# Tracing side-chain substitutions in a minibinder against Type II secretion system protein H

The binder covers a patch of strands and loops on Type II secretion system protein H from Gallaecimonas. This surface combines exposed hydrophobic side chains with polar groups and positively charged residues.

Target sequence: MITLALVSILAGIAVPSYRTVMKERQLRHAAEAIRTQVLLGKSEAVRLNQDVNFFISATNGWCAGMTTRAITDGSDCDCASLDSGASAGQCTFTASNLTRVTSKNDYDWVNVTSTFDDDVLVLKARNKGVSNLSGGANNGRFDIKLAGESSGLCVVVSVLGRVRTCNLSGVGSCSC

Starting binder, 64 residues: SEEEYEEYLEEYRDMREVMRDYVEEFKENPTEENLKVVIAILKELKEDEYFGFLYDEALELLAQ

Here is the predicted structure of the unmutated complex.
Amino acid sequence: MITLALVSILAGIAVPSYRTVMKERQLRHAAEAIRTQVLLGKSEAVRLNQDVNFFISATNGWCAGMTTRAITDGSDCDCASLDSGASAGQCTFTASNLTRVTSKNDYDWVNVTSTFDDDVLVLKARNKGVSNLSGGANNGRFDIKLAGESSGLCVVVSVLGRVRTCNLSGVGSCSC
Amino acid sequence: SEEEYEEYLEEYRDMREVMRDYVEEFKENPTEENLKVVIAILKELKEDEYFGFLYDEALELLAQ
Repeated sequence: MITLALVSILAGIAVPSYRTVMKERQLRHAAEAIRTQVLLGKSEAVRLNQDVNFFISATNGWCAGMTTRAITDGSDCDCASLDSGASAGQCTFTASNLTRVTSKNDYDWVNVTSTFDDDVLVLKARNKGVSNLSGGANNGRFDIKLAGESSGLCVVVSVLGRVRTCNLSGVGSCSC
Repeated sequence: SEEEYEEYLEEYRDMREVMRDYVEEFKENPTEENLKVVIAILKELKEDEYFGFLYDEALELLAQ
């Protein structure tokens, strides 16, 4: 009797569900993908000697990509059809061979939004800084959240072009 | 590690170049928008003790 109760208590100790662990992993992977691609875009802007528009498009839930093409906002680009949209004059990466950075199809439990003007972060070729489409300062963040939850991560881009991953809850070394 | 140190040095140099460009922009064209950028830079540099030299440089540039 008492031995069975002890086994039941030990078996009932909170072990995160497999699904919870997989969602957390996907959240971290999505944030790292966004951070890595922003850093790649900064490097490509210098290499190409051309500003790179890093955008978030709301098509098909969300997608993130980058283009050297002139655009007016992130919605000018349809990440879901980049391969097929080249003939329509969408956001093609002819000079860099860059296509899509990442999307909801890659991280289906995750939603990504941005605080940047027009959902575009311009990565400057001149000084590795950042701007909006008009050339003004454009510091901000990408919010990476599990669908249906307010908790998550953010990728913060400072006015100095520093890129950091922070916790939306404000706990840890940095906050959103 | 030596790789982490080299990445830090590159980030430092990049931040310095960006800071200097924005400070010069404000000095040449002292709009409210340009001032807000410089203030944001100073706040960021002050938050991290490892960037204290950049903070001092920014103040020196503003005083010129």

The target's V159 and L160 sit in a loop, with A137 supplying another nonpolar surface. The polar part of the site includes R126, N127, K128, S158 and R162. The binder meets this patch mainly with its first two helices.

Every structure and binding outcome here is computed, and none has been measured. Each round alters the reference, meaning the best design so far, and is compared with it. Substitutions always refer to the binder.

## Round 1: A40M

With A40M, predicted affinity is higher. Alanine at this helix 2 position rests against the target's V159, and methionine keeps the same partner. Its longer, flexible side chain may cover the valine's nonpolar surface more fully. A40M is carried forward.

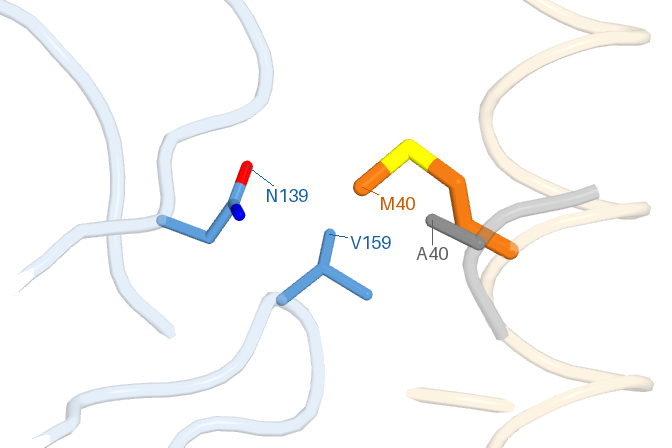
The binder's A40M beside target N139 and V159, with the old side chain gray, the new one orange and target residues blue. Only one of the repeated predictions is pictured each time, with dashes for its possible hydrogen bonds; a bond that most other predictions lack is treated as absent in the text.

## Round 2: E10K/I41V/L45I

The E10K/I41V/L45I variant is predicted to bind far worse. In helix 1, E10 forms a salt bridge with the target's K128, which the like-charged lysine cannot keep. In helix 2, V41 still meets the target's L160, but I45 only grazes it where leucine made firm contact. Either loss could matter, and the combination does not separate them. The reference stands.

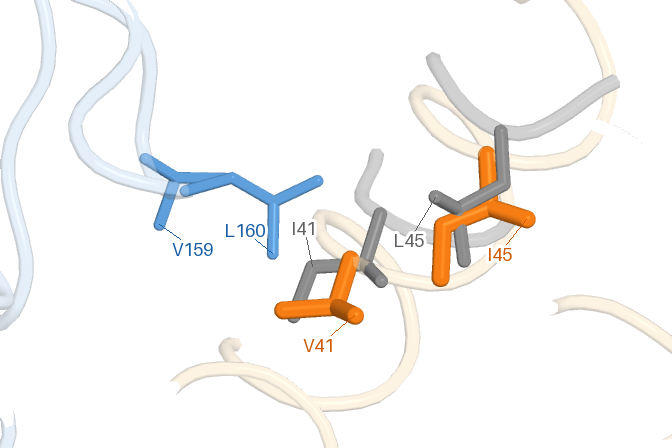
I41V and L45I with target V159 and L160.

## Round 3: E44N

E44N is expected to reduce affinity sharply. E44, in helix 2, hydrogen-bonds to the target's S158 and lies against L160. Asparagine is shorter and uncharged, so it may be unable to do both jobs. The variant cannot be placed reliably on the target, leaving its contacts unknown, and glutamate stays.

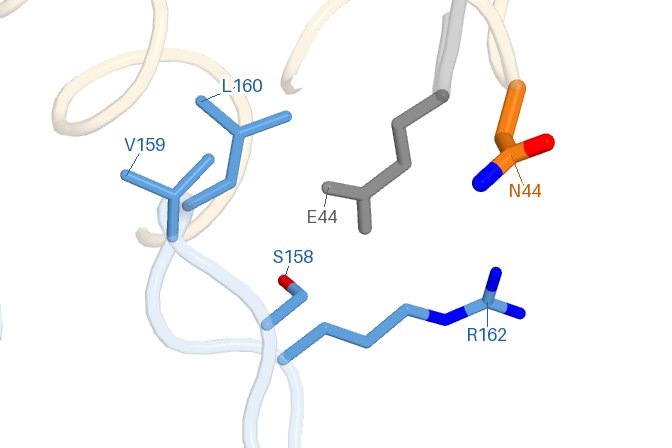
E44N laid onto the earlier design's pose, with target S158, V159, L160 and R162.

## Round 4: D14E

Predicted binding is reduced by D14E. The helix 1 aspartate lies against the target's K128 and forms a salt bridge with it. Glutamate still touches K128, but its salt bridge is with the target's K42. The extra methylene appears to carry the charge to a less useful partner, so D14 is retained.

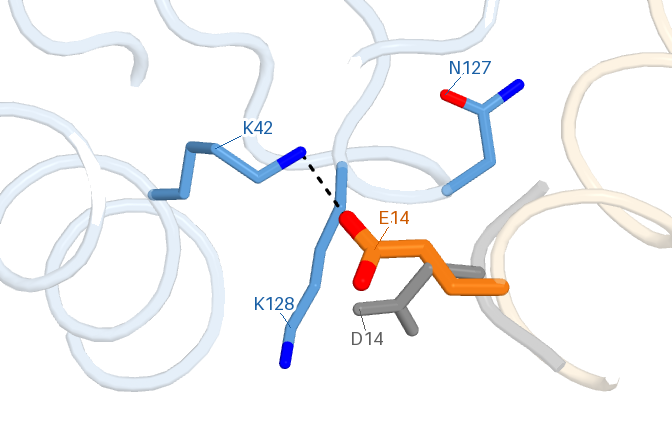
D14E with target K42, N127 and K128.

## Round 5: L45A

The L45A variant is expected to be a weaker binder. Alanine lacks the reach of the helix 2 leucine and loses its contact with the target's L160. The binder's E44 also leaves L160, settling against target S158 and V159 and hydrogen-bonding to the V159 backbone. These new contacts apparently do not repay the loss of cover over L160, and leucine stays.

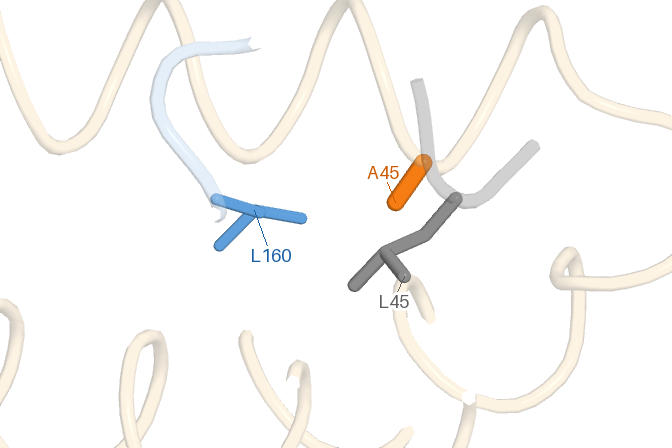
L45A with target L160.

## Round 6: E33K/I41G

Together, E33K/I41G improve predicted binding. Position 33 has no lasting target contact as either residue. At position 41 in helix 2, isoleucine lies against the target's L160, whereas glycine only brushes V159 and L160.

Elsewhere, the binder's M19 and Y22 now reach L160, and Y22 hydrogen-bonds to the backbone of V159, while F51 loses contact with the target's R162. Removing the isoleucine may let the target loop settle closer to helix 1, although neither substitution is tested alone. Both enter the reference.

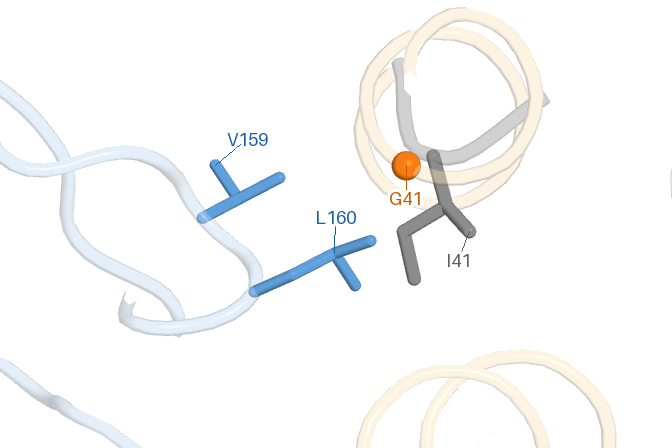
I41G with target V159 and L160.

## Round 7: M15Y

Predicted affinity is much lower with M15Y. Methionine in helix 1 touches the target's L160 and R162, and so does tyrosine, so the contacts do not explain the drop. A rigid ring with a hydroxyl may fit this space less comfortably than a flexible chain. M15 is kept.

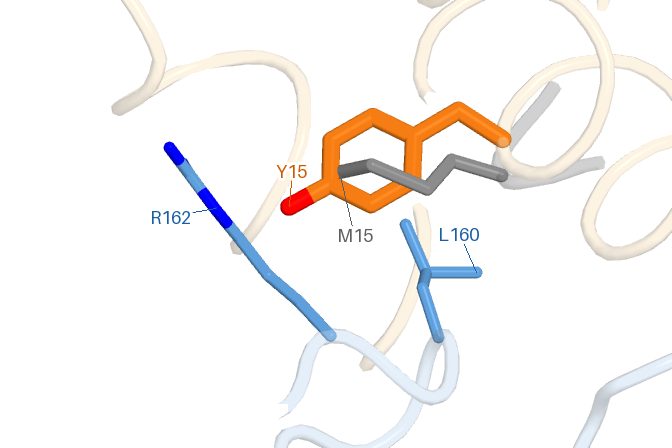
M15Y with target L160 and R162.

## Round 8: V18A

V18A is predicted to bind far worse. The helix 1 valine nestles against the target's N127 and L160, while alanine only skims these residues and G129. Nearby contacts shift too: the binder's E17 leaves N127 as D21 moves against it, and Y22 loses target A137 but gains a hydrogen bond to the V130 backbone. Valine's methyl groups probably fill space that alanine leaves open. The reference is unchanged.

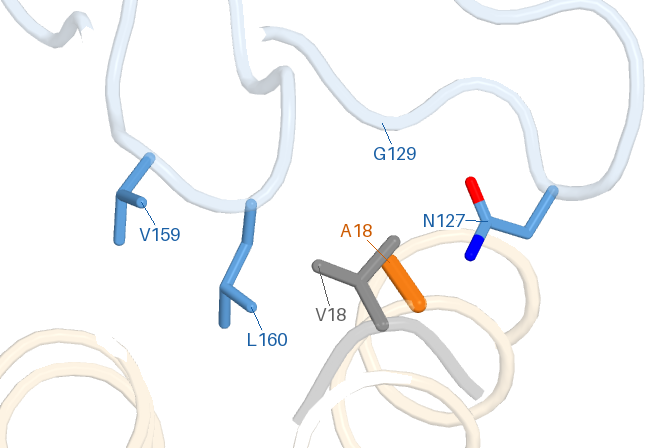
V18A with target N127, G129, V159 and L160.

## Round 9: D14N/V37T

D14N/V37T leaves predicted binding essentially unchanged. Neutral N14 gives up the salt bridge with the target's K128 and lies against N127 instead. In helix 2, threonine is close to valine in shape and keeps the contact with target A137. The D14 salt bridge thus seems dispensable in this combination, though opposing effects could be cancelling. Neither substitution is adopted.

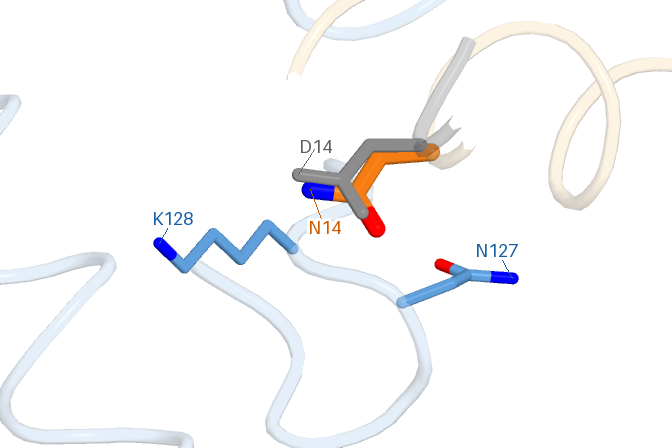
D14N with target N127 and K128.

## Round 10: E17H/V18A/V37T

For E17H/V18A/V37T, predicted affinity is far lower. In helix 1, H17 makes only glancing contact with the target's N127, which glutamate lay against, and the binder's D21 gains contact there. A18 still touches target N127 and L160, and T37 still meets A137. These modest changes explain little, but V18A alone caused a similarly large drop and is the likeliest contributor. The set is dropped.

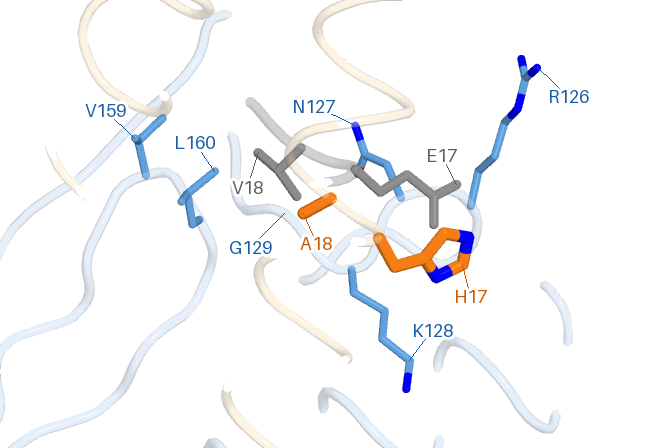
V18A and E17H with target R126, N127, K128, G129, V159 and L160.

## Round 11: E7K/E17H/V23I

The E7K/E17H/V23I variant is expected to be a stronger binder. All three positions lie in helix 1. Positions 7 and 23 have no persistent target contact before or after, and H17 loses the contact that glutamate made with the target's N127.

The contacts therefore do not account for the gain. A change in overall charge or in the binder's own packing is possible, but no single substitution can take the credit. All three are carried forward.

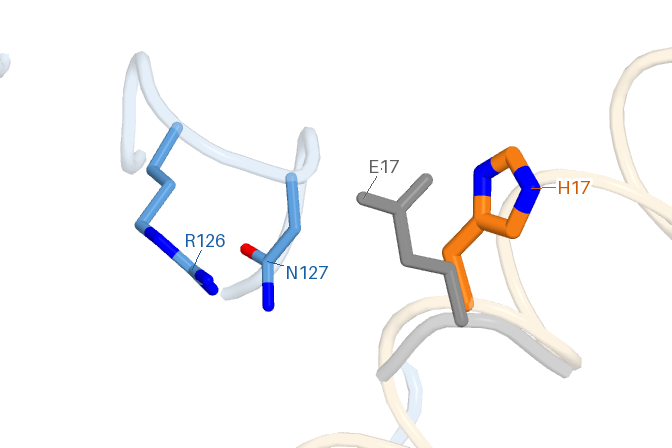
E17H with target R126 and N127.

## Round 12: D14N/D21S/V37T

Predicted binding is reduced with D14N/D21S/V37T. In helix 1, S21 touches the target's N127 but lacks aspartate's hydrogen bond to it and its salt bridge with R126. N14 loses the target's K128, as does the binder's E10, and T37 only brushes A137.

The binder's V18 shifts from N127 toward K128 and G129, Y22 leaves A137, and E11 gains a salt bridge with target R162. The weakened polar network around R126, N127 and K128 is a plausible cause, though the blame cannot be divided. The reference holds.

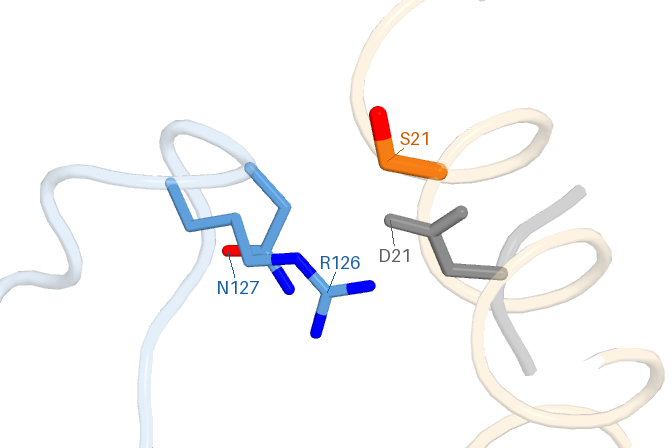
D21S with target R126 and N127.

## Round 13: E11K/V18P/L45F

E11K/V18P/L45F is predicted to bind much worse. No dependable bound arrangement emerges, so any explanation rests on the earlier contacts. Proline is likely to distort helix 1 where V18 meets the target's N127 and L160, and phenylalanine may crowd L160 from helix 2. Lysine also brings positive charge near target R162, which E11 lightly touches along with V163. None is kept.

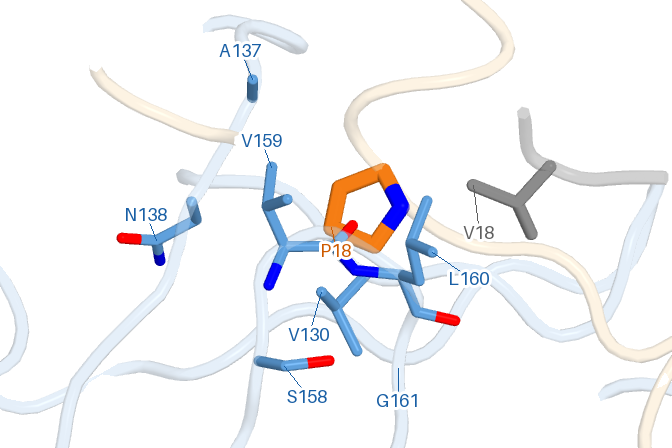
V18P laid onto the earlier design's pose, with target V130, A137, N138, S158, V159, L160 and G161.

## Round 14: Y22F/E44S/L45V

Predicted affinity falls steeply with Y22F/E44S/L45V, and the binder's position on the target becomes uncertain. Phenylalanine lacks the hydroxyl with which Y22 can bond to the target's V159 backbone. Serine and valine shorten two helix 2 side chains that cover L160, and serine may not reach S158 as E44 does. Shortening position 44 or 45 alone already lowered predicted affinity, so this says little about Y22F itself. The reference remains.

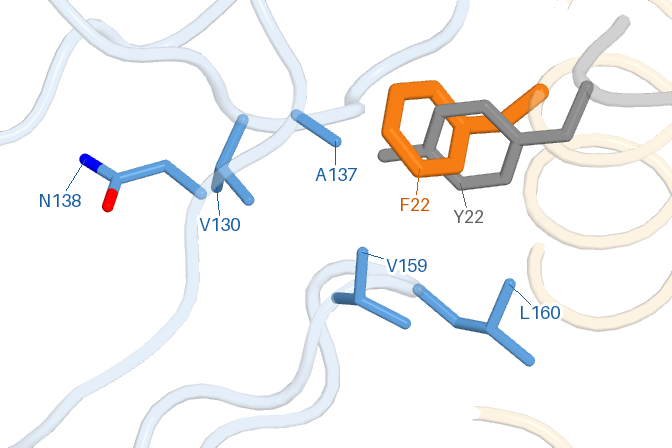
Y22F laid onto the earlier design's pose, with target V130, A137, N138, V159 and L160.

## Round 15: M40D/G41W

M40D/G41W is expected to be a far weaker binder. In the reference, M40 lightly touches the target's N139 and V159, and G41 lies just within reach of V159 and L160. The variant has no trustworthy modelled placement. Tryptophan could obstruct the target loop, and aspartate would put a charge beside nonpolar V159. Both are discarded.

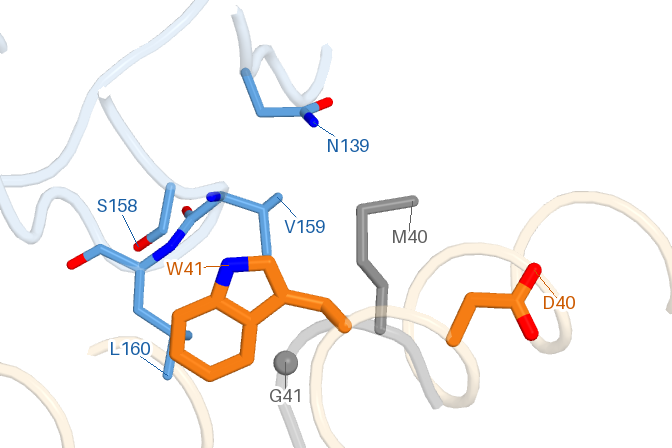
G41W and M40D laid onto the earlier design's pose, with target N139, S158, V159 and L160.

## Round 16: Y22T

Y22T lowers predicted affinity. From helix 1, tyrosine spans the target's A137, V159 and L160 and hydrogen-bonds to the V159 backbone. Threonine holds none of these contacts. It has a hydroxyl too, but evidently lacks the reach and broad surface of the ring. Y22 stays.

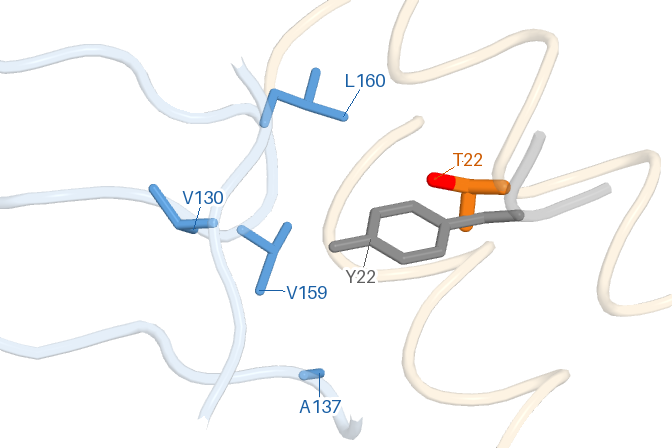
Y22T with target V130, A137, V159 and L160.

## Round 17: E11R/V18P/L45F

With E11R/V18P/L45F, predicted binding is greatly reduced. As in round 13, the complex cannot be modelled with confidence. Arginine, like lysine, puts positive charge near the target's R162, and the same proline and phenylalanine replace residues that contact L160. Because both variants share V18P/L45F, they reveal little about position 11. The reference is retained.

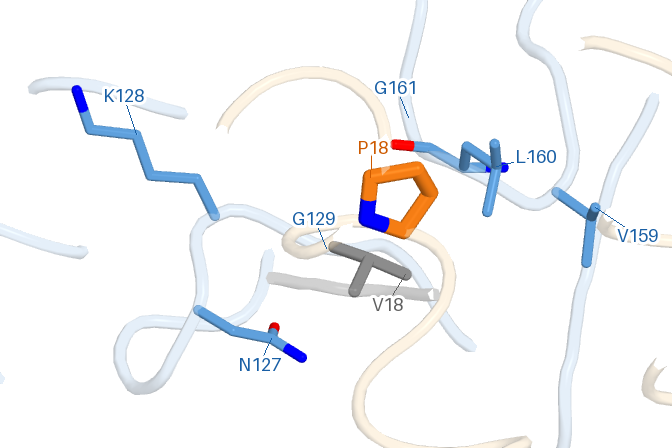
V18P laid onto the earlier design's pose, with target N127, K128, G129, V159, L160 and G161.

## Round 18: V37T

On its own, V37T is predicted to bind worse. Threonine exchanges valine's nonpolar contact with the target's A137 for a hydrogen bond to that residue's backbone. The binder's Y22 also leaves A137, E10 loses its salt bridge with target K128, and D14 no longer lies against that lysine. New contacts form from V18 to target G129, D21 to N127 and Y22 to the V130 backbone.

The hydroxyl may nudge the binder into a less favorable register. The cost may depend on context, since round 9 included V37T with no net change. Valine is kept.

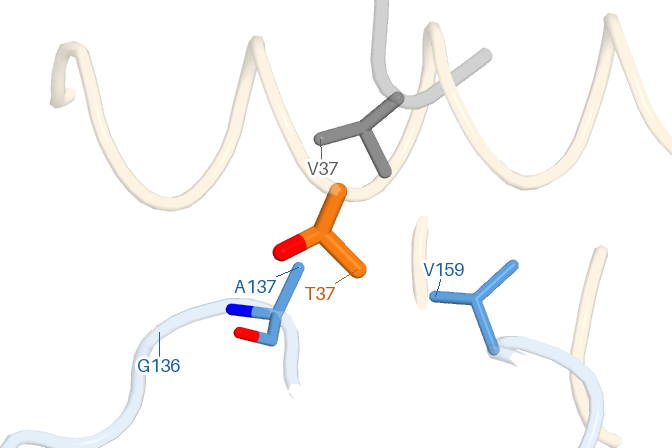
V37T with target G136, A137 and V159.

## The final design and what the target wants

The best design is the round 11 reference, which carries E7K/E17H/V23I/E33K/A40M/I41G. Its predicted affinity is far higher than that of the starting binder, and its interface is modelled with confidence.

Final sequence: SEEEYEKYLEEYRDMRHVMRDYIEEFKENPTEKNLKVVIMGLKELKEDEYFGFLYDEALELLAQ

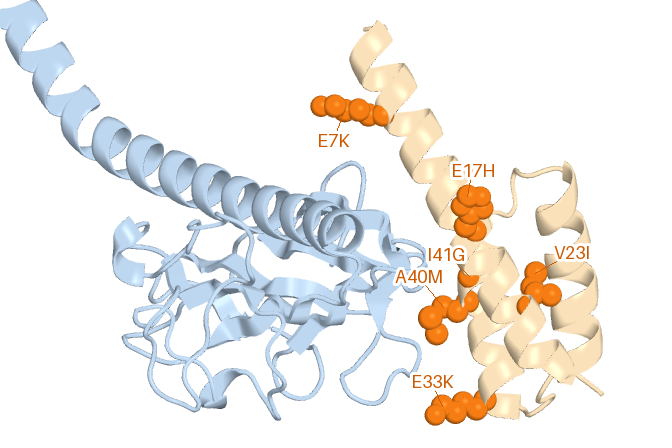
The whole final complex, with the target pale blue, the binder pale orange and side chains that differ from the start as orange spheres.

The predictions favor close nonpolar cover around the target's L160, supplied by the binder's M15, V18, M19, Y22 and L45. Position 15 prefers flexible methionine to tyrosine, while positions 18 and 45 need more bulk than alanine. Tyrosine at 22 offers both a broad ring and a hydrogen bond to the V159 backbone. On helix 2, valine at 37 suits target A137 and methionine at 40 suits V159. Glycine at 41 appears to leave useful room, though it was tested only alongside E33K.

Around this core, the predictions favor acidic side chains of suitable length. The clearest case is E44, which reaches the target's S158 and L160. The binder's E10 and D14 pair with K128, and D21 with R126 and N127. Position 14 prefers aspartate to glutamate, while the evidence for E10 and D21 comes from combined substitutions.

The modelled results argue against shortening positions 18, 22, 44 or 45 and against threonine at 37. Less directly, they warn against proline in helix 1, charge at 40 and large rings at 41 or 45. A new hydrogen bond or salt bridge is best judged together with the contacts it displaces.